# Side-chain replacements in a minibinder against pyridoxine-5'-phosphate oxidase

The target was an arthropod pyridoxine-5'-phosphate oxidase, an enzyme of vitamin B6 metabolism. The site was largely helical, with contributions from strands and loops, and mixed nonpolar side chains with polar and charged ones.

Target sequence: MSADLSKMRKEYSDRHQILDENDIIDDPFELFHYWFEMAKEKAPDDKWTETNAVCLSTATKDGRPSSRMVLLKGYDPKNGFTFFTNYESRKGIEIQENEQVALLFYWNYLSRQIRIEGCAKKSSTEESDRYFQSRPKISQISARISEQSRPIDSRETLIQRQQKELEKFPNNTMIPRPEFWGGFHIQPKRFEFWQGQSDRTHDRFIFEFDSIEQKWKKYYRIQP

Starting binder, 82 residues: GDLKFDEDNFSKVFDLFLVYFLAKIEDNDLFAFFEFTDKVLEDARDYFKEEVKKHIDDMDNNVDMFDFLERNFMDFLAERKR

The predicted pose of the binder on its target:
């Protein structure tokens, strides 16, 4: 007998179901974990949809926004949400000017979105070094050669640089992480879990962090 | 063309191409969707070894091989799930 999760979802949307995990779980990281594990389990075989792909929104100091996809590399209540990037990229520069960020997860096959708002700060050098060393050697070298400021341009210049880097780090040589590459931790202040329903009423479970009481407050809304 | 297939030469050109390609992807947020694990990179190497063998007669030098890799790598990534 299969536990038909698609059928289970349909039953939840009918609103005659027993209280489910969305109603019971009062910690937003636990609910995120529950939704993330379901998204991994139900993900289609489509390689264009990475479960950990997330839209990161950043803004300049004066509030001009930009967005792009990043890959989530970790999450927990202590560190928040973690990704790695070039600190000199547009997103890296914007976070250094304005720590306010937003994340949007969208899993269309589950009719689910998760919106997260919070503050980003750089990971420790130790954490960034550890993750860098876990990447394939080719990826490590690639990160180092992307240090060049501008565009010169040419493919030939980049190839010459990579040959020099490959010569520096023969087999089994440890490759140092460049200072311009590393992680960010996003500490959330607000979560919004959105569940689309077949009857067009949509559930929203909202968590806001109360900095005075140092705890999450949960709200439930059926529509915007 | 003038180029003969040699496995060591292919590996050198392929490694140079990979470093180049991955550096461009890290500079371009649009390719953040591609998780490049050791398995993906190994599969790419195996696939392109055979593709270069098939087309070696059209190549005069390592620049032609590099260009061949650059033209075809995104299609490989896109078709990998098929």
């Amino acid at each position: 007998m299969s536990a038909d999760l698609s059928k289970m979802r349909k039953e939840y949307s009918d609103r005659h179901q027993i209280l489910d995990e969305n109603d019971i779980i009062d910690d937003p990281f636990e609910l995120f974990h529950y939704w993330f594990e379901m998204a991994k389990e139900k993900a289609p075989d489509d390689k264009w949809t990475e479960t950990n792909a997330v839209c990161l929104s950043t803004a300049t100091k004066d509030g001009r926004p930009s967005s792009r996809m990043v890959l989530l590399k970790g999450y927990d209540p202590k560190n928040g949400f973690t990704f790695f990037t070039n600190y000199e990229s547009r997103k890296g520069i914007e976070i250094q000017e304005n720590e306010q960020v937003a994340l949007l997860f969208y899993w269309n096959y589950l009719s689910r979105q998760i919106r997260i708002e919070g503050c980003a700060k750089k990971s420790s050098t130790e954490e960034s070094d550890r993750y860098f060393q876990s990447r394939p050697k080719i990826s490590q070298i690639s990160a180092r050669i992307s240090e060049q400021s501008r565009p010169i341009d040419s493919r030939e210049t980049l190839i010459q640089r990579q040959q020099k880097e490959l010569e520096k780090f023969p087999n089994n040589t440890m490759i140092p992480r460049p200072e311009f590459w590393g992680g960010f931790h996003i500490q959330p202040k607000r979560f919004e879990f959105w569940q689309g329903q077949s009857d067009r009423t949509h559930d929203r479970f909202i968590f806001e962090f109360d900095s005075i009481e140092q705890k999450w407050k949960k709200y439930y809304r059926i529509q915007p | 063309g003038d180029l003969k297939f040699d496995e060591d030469n292919f590996s050198k050109v392929f490694d140079l191409f990979l470093v180049y390609f991955l550096a461009k992807i890290e500079d371009n947020d649009l390719f953040a969707f591609f998780e490049f694990t050791d398995k993906v990179l190994e599969d790419a190497r195996d696939y392109f070894k055979e593709e270069v063998k098939k087309h070696i007669d059209d190549m005069d030098n390592n620049v032609d091989m590099f260009d061949f890799l650059e033209r075809n790598f995104m299609d490989f990534l896109a078709e990998r799930k098929r």

All structures and binding outcomes here were computed, with no affinity measurements behind them.

## 1. Round one: V19N

V19N altered the binder's first helix, where valine lay against target I138, I141, I145, Q162 and L166 and made a backbone hydrogen bond to S142. With this replacement, binding was predicted to weaken, and the starting design was retained. No reliable pose emerged, but a polar amide probably suited these mostly nonpolar surroundings poorly.

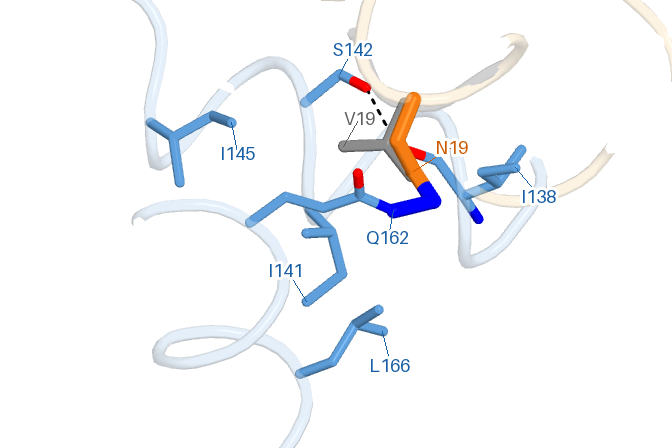
V19N, with the old side chain gray, the new one orange, and target I138, I141, S142, I145, Q162 and L166 blue. Throughout, dashed lines are the polar contacts of just the one model drawn; the text follows the consensus of the predictions, so the two can differ.

## 2. Round two: F34W

F34W enlarged a binder loop residue that rested on target W48. The variant's predicted binding was judged equivalent, and it was not kept. Tryptophan only grazed target L71, and binder E26 lost its hydrogen bond to target W181, suggesting that neither this bond nor the W48 contact was essential.

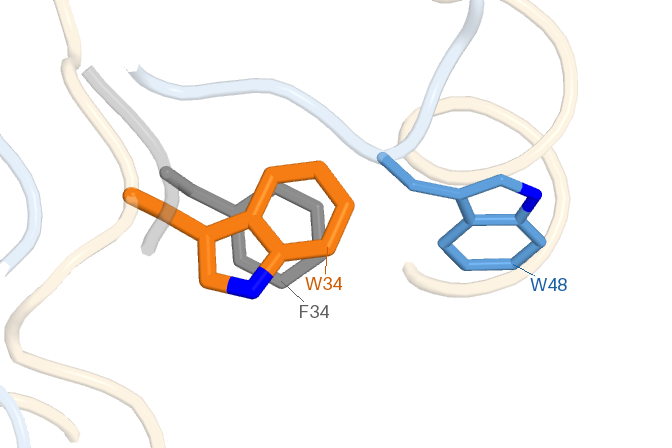
F34W beside target W48.

## 3. Round three: L16T and V19F

L16T and V19F changed two first-helix residues: L16, which touched target Q162, Q163 and L166, and V19, amid the target's isoleucines. Following these replacements, the binder was expected to bind more weakly, and both were dropped. The complex could not be modelled with confidence. Lost packing or crowding by phenylalanine might have been responsible, but the effects were not separated.

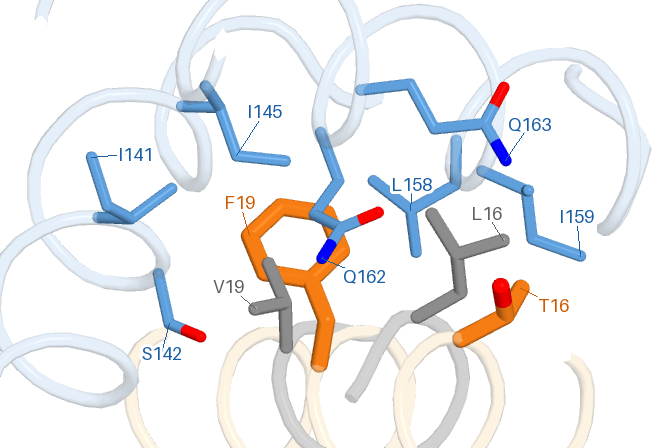
L16T and V19F with target I141, S142, I145, L158, I159, Q162 and Q163.

## 4. Round four: E70D

E70D shortened an acid in the binder's third helix that formed a salt bridge with target R155. It was predicted to be neutral for binding, so E70 stayed. Aspartate made the same bridge, which apparently tolerated either length.

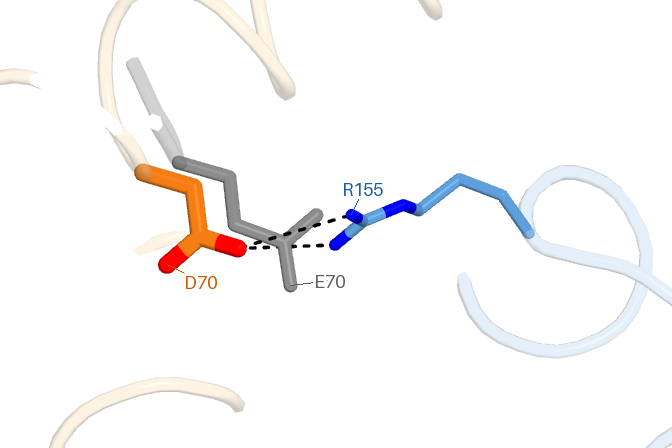
E70D beside target R155.

## 5. Round five: L22V and F31E

L22V shortened a first-helix residue lying against target I138, while F31E charged a binder loop position with no steady target partner. With both introduced, predicted binding improved greatly, and the variant became the best design so far.

V22 now met target S142, and E31 brushed L71. Binder D27 gained a hydrogen bond to target S146, although binder E26 lost its bond to W181 and binder E35 approached the like-charged target E50. A closer helix fit or removal of an exposed aromatic ring may have helped, but neither replacement could be credited alone.

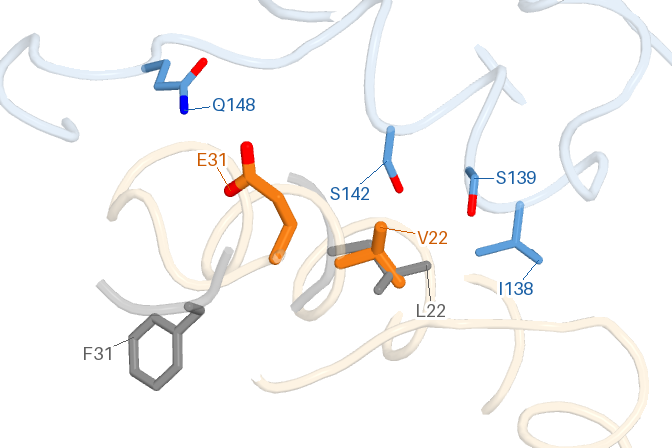
L22V and F31E with target I138, S139, S142 and Q148.

## 6. Round six: L41F

L41F placed a ring in the binder's second helix, where leucine contacted target P136 and I138. Against the best design so far, its computed binding was better, and it was carried forward. Phenylalanine kept both partners, and binder V63 gained contact with target E156. The broader side chain plausibly covered the proline and isoleucine more fully.

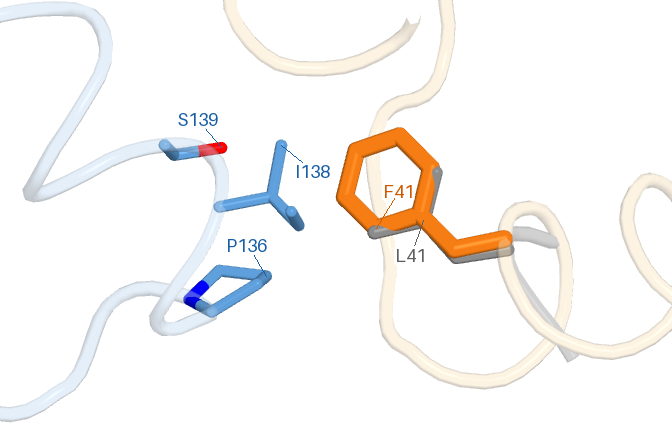
L41F with target P136, I138 and S139.

## 7. Round seven: Y20V and D27E

Y20V and D27E altered the first helix, where Y20 leaned on target L158 and D27 hydrogen-bonded to S146. Afterwards the binder was predicted to bind about as strongly as before, and neither was adopted.

V20 and E27 only skimmed target Q162 and S146, respectively. Binder L16 and V63 reached target I159, while L16 and V19 left target L166 and binder D38 left P136. These gains and losses may have balanced.

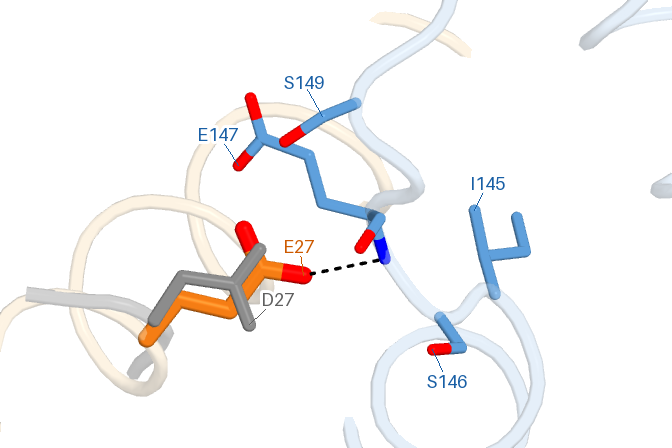
D27E with target I145, S146, E147 and S149.

## 8. Round eight: D27E

D27E alone lengthened the binder's partner for target S146. Its predicted effect was neutral, and D27 remained. Glutamate touched target S146 and Q148 and hydrogen-bonded to the E147 backbone, while binder K81 lost contact with target W48. One hydrogen bond seemingly substituted for another.

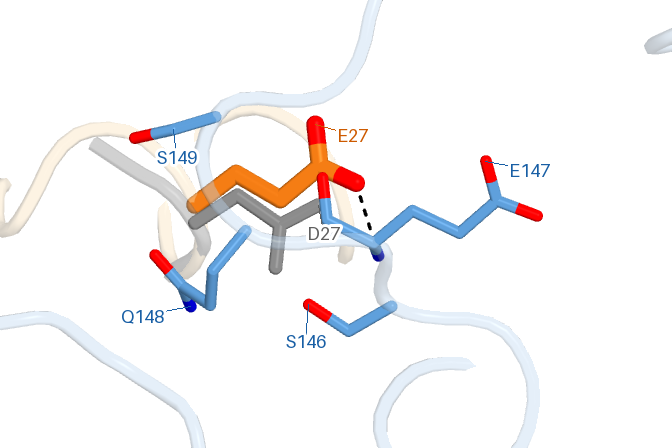
D27E with target S146, E147, Q148 and S149.

## 9. Round nine: K81R

K81R replaced a lysine near the binder's C-terminus that lay on target W48 and formed a salt bridge with E50. With arginine introduced, modelled binding stayed about the same, so lysine was retained. R81 kept the W48 contact without the bridge, and binder V63 parted from target E156. The bridge therefore probably contributed little.

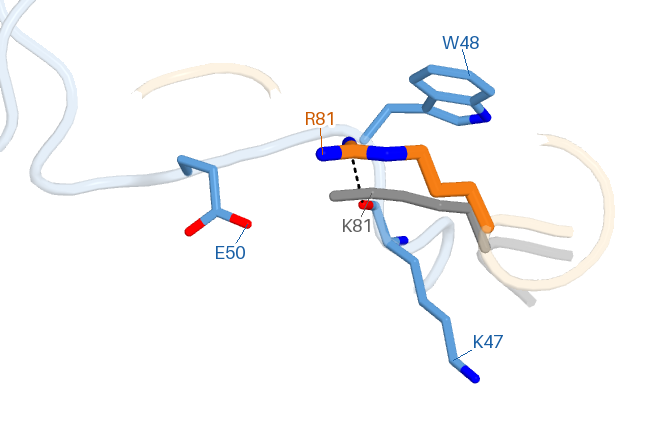
K81R with target K47, W48 and E50.

## 10. Round ten: D38R

D38R reversed the charge of a second-helix residue resting against target P136. The variant's predicted binding was judged far worse, and it was discarded.

Arginine found no steady partner and the binder shifted. Its V19 gained target Q162, but A23 lost S142 and D27 lost S146, including the hydrogen bond. Extra bulk, or positive charge near target R135, may have displaced the binder.

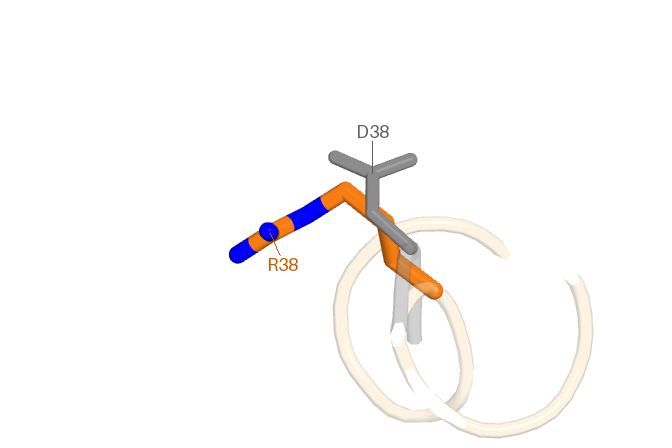
D38R, with the old binder laid onto the new pose and no target residue near enough to draw.

## 11. Round eleven: V19W

V19W enlarged the binder valine then in contact with target I138, I141, I145 and L166. Following this replacement, the binder was expected to bind far more weakly, and valine stayed.

Tryptophan preserved the backbone hydrogen bond to target S142 but exchanged I145 for Q162. Binder L16, D27 and V63 lost packing against target L166, S146 and E156, respectively. The large ring probably pushed the surrounding interface apart.

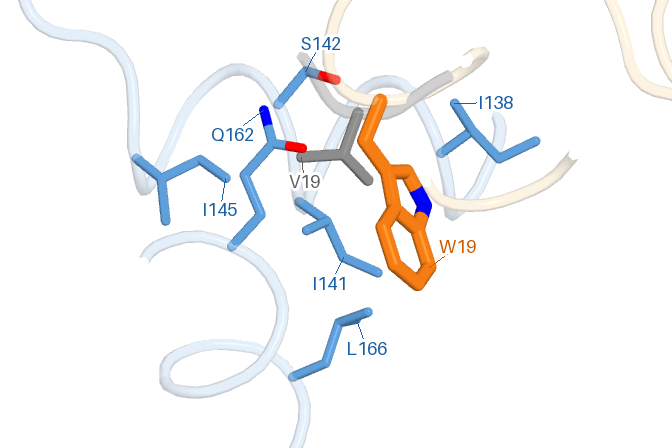
V19W with target I138, I141, S142, I145, Q162 and L166.

## 12. Round twelve: A23P and D27L

A23P and D27L replaced a first-helix alanine touching target S142 and I145 and the aspartate bonded to S146. Together they were predicted to be strongly detrimental to binding and were rejected. No dependable pose was obtained. Proline can distort a helix and leucine's side chain cannot hydrogen-bond, so either could have contributed.

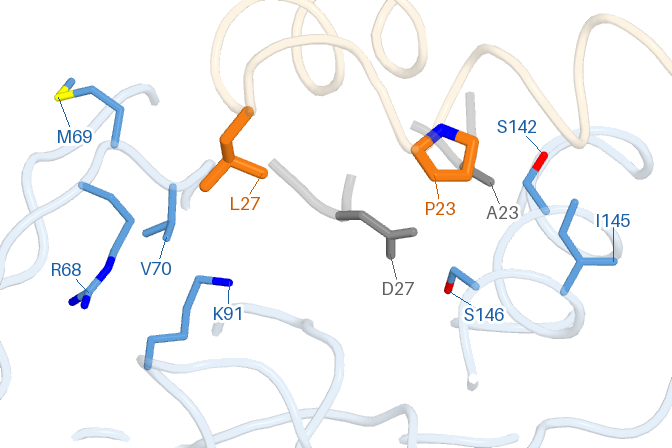
A23P and D27L laid onto the earlier pose, with target R68, M69, V70, K91, S142, I145 and S146.

## 13. Round thirteen: L16A

L16A trimmed the first-helix leucine that spanned target Q162, Q163 and L166. With alanine introduced, predicted binding improved, and this became the best design so far.

A16 touched only Q162, but binder K12 gained a backbone hydrogen bond to target Q163 and binder D15 settled against L166. The smaller side chain may have let the helix approach more closely. Threonine had been tried here only alongside V19F, which could have masked a similar benefit.

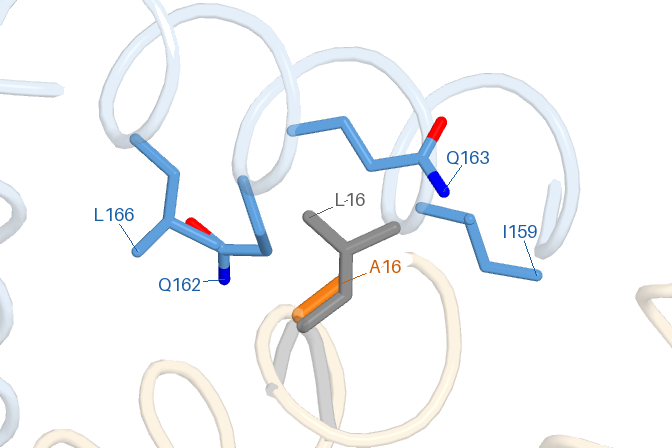
L16A with target I159, Q162, Q163 and L166.

## 14. Round fourteen: F66R and K81D

F66R replaced a third-helix ring lying across target R155, L158 and I159, and K81D reversed a charge that by then only grazed target K47. The variant's computed binding was far worse, and it was set aside without a credible pose. Arginine beside target R155 would plausibly trade nonpolar packing for repulsion, although a contribution from K81D could not be excluded.

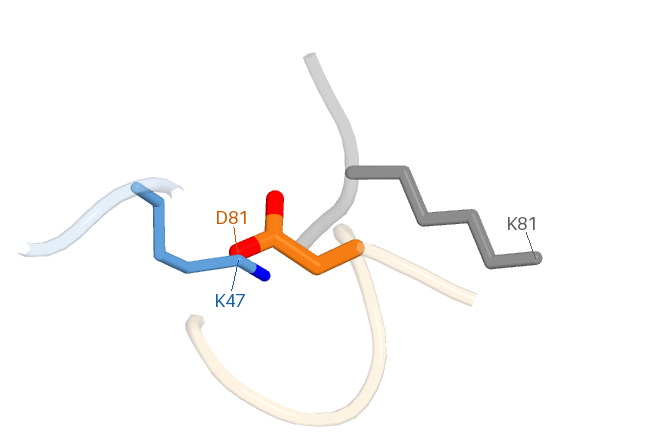
K81D laid onto the earlier pose, beside target K47.

## 15. Round fifteen: L18Y

L18Y exchanged a first-helix leucine adjoining target I138 for a larger, partly polar ring. Following it, the binder was predicted to bind much more weakly, so leucine was kept. Tyrosine still met I138, but binder D15 lost target L166 and binder F41 lost P136. The ring may have crowded F41, which shared I138 as a partner.

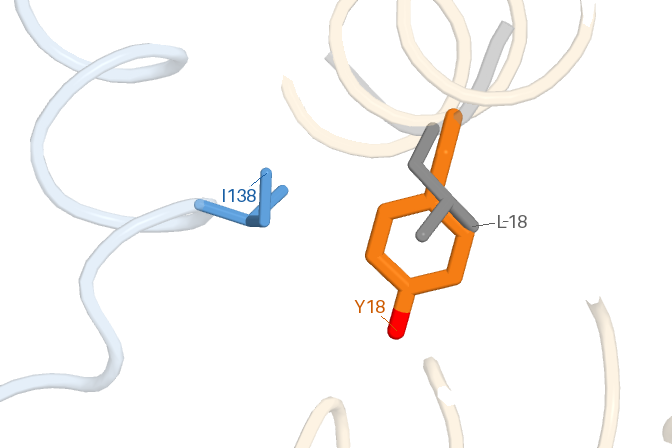
L18Y beside target I138.

## 16. Round sixteen: E70D and A78F

In the third helix, E70D shortened the acid paired with target R155, and A78F enlarged an alanine in marginal contact with target K47 and W48. The pair was predicted to be neutral for binding and was not carried forward.

D70 held the salt bridge and F78 rested on W48. However, binder A23 lost target S142 and binder E35 neared the like-charged target E50, perhaps offsetting the added packing.

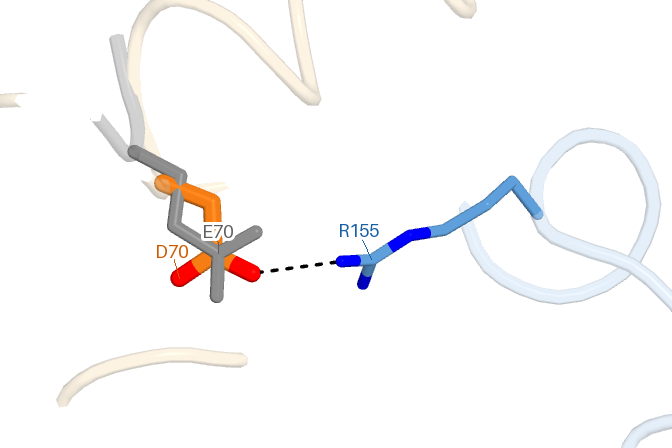
E70D with target R155.

## The resulting design and what the target favored

The best design overall carried L16A, L22V, F31E and L41F. Its predicted binding was far better than that of the start, and its interface was modelled with confidence.

Final sequence: GDLKFDEDNFSKVFDAFLVYFVAKIEDNDLEAFFEFTDKVFEDARDYFKEEVKKHIDDMDNNVDMFDFLERNFMDFLAERKR

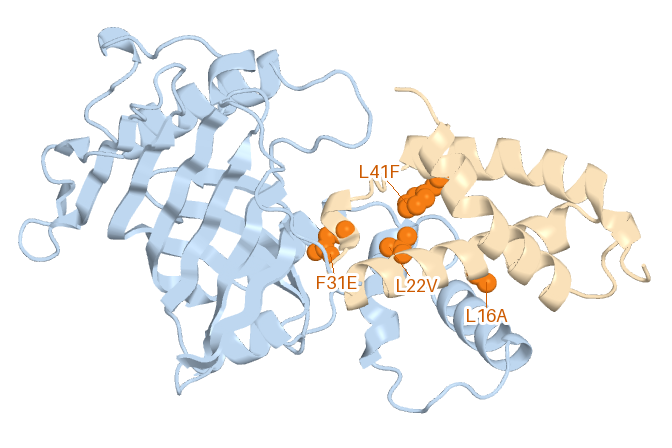
The whole final complex, with the target pale blue, the binder pale orange and side chains differing from the start as orange spheres.

The predictions favored compact side chains on the binder's first helix: valine at 19 against target I138, I141 and I145, leucine at 18 against I138, and alanine at 16 against Q162. Small V22 and A23 faced target S142, although neither position was varied alone. Aromatic bulk was favored at binder position 41, over target P136 and I138, while binder F66 covered target R155, L158 and I159.

Around this core, binder acids met target bases: E26 paired with R135, D29 with K91, and D67 and E70 with R155. Either acid served at binder positions 27 and 70, and conservative replacements at 34 and 81 made little predicted difference.

The predictions disfavored asparagine or tryptophan at binder position 19, tyrosine at 18 and arginine at 38. Proline at 23 and arginine at 66 also appeared best avoided, though that evidence came only from paired replacements.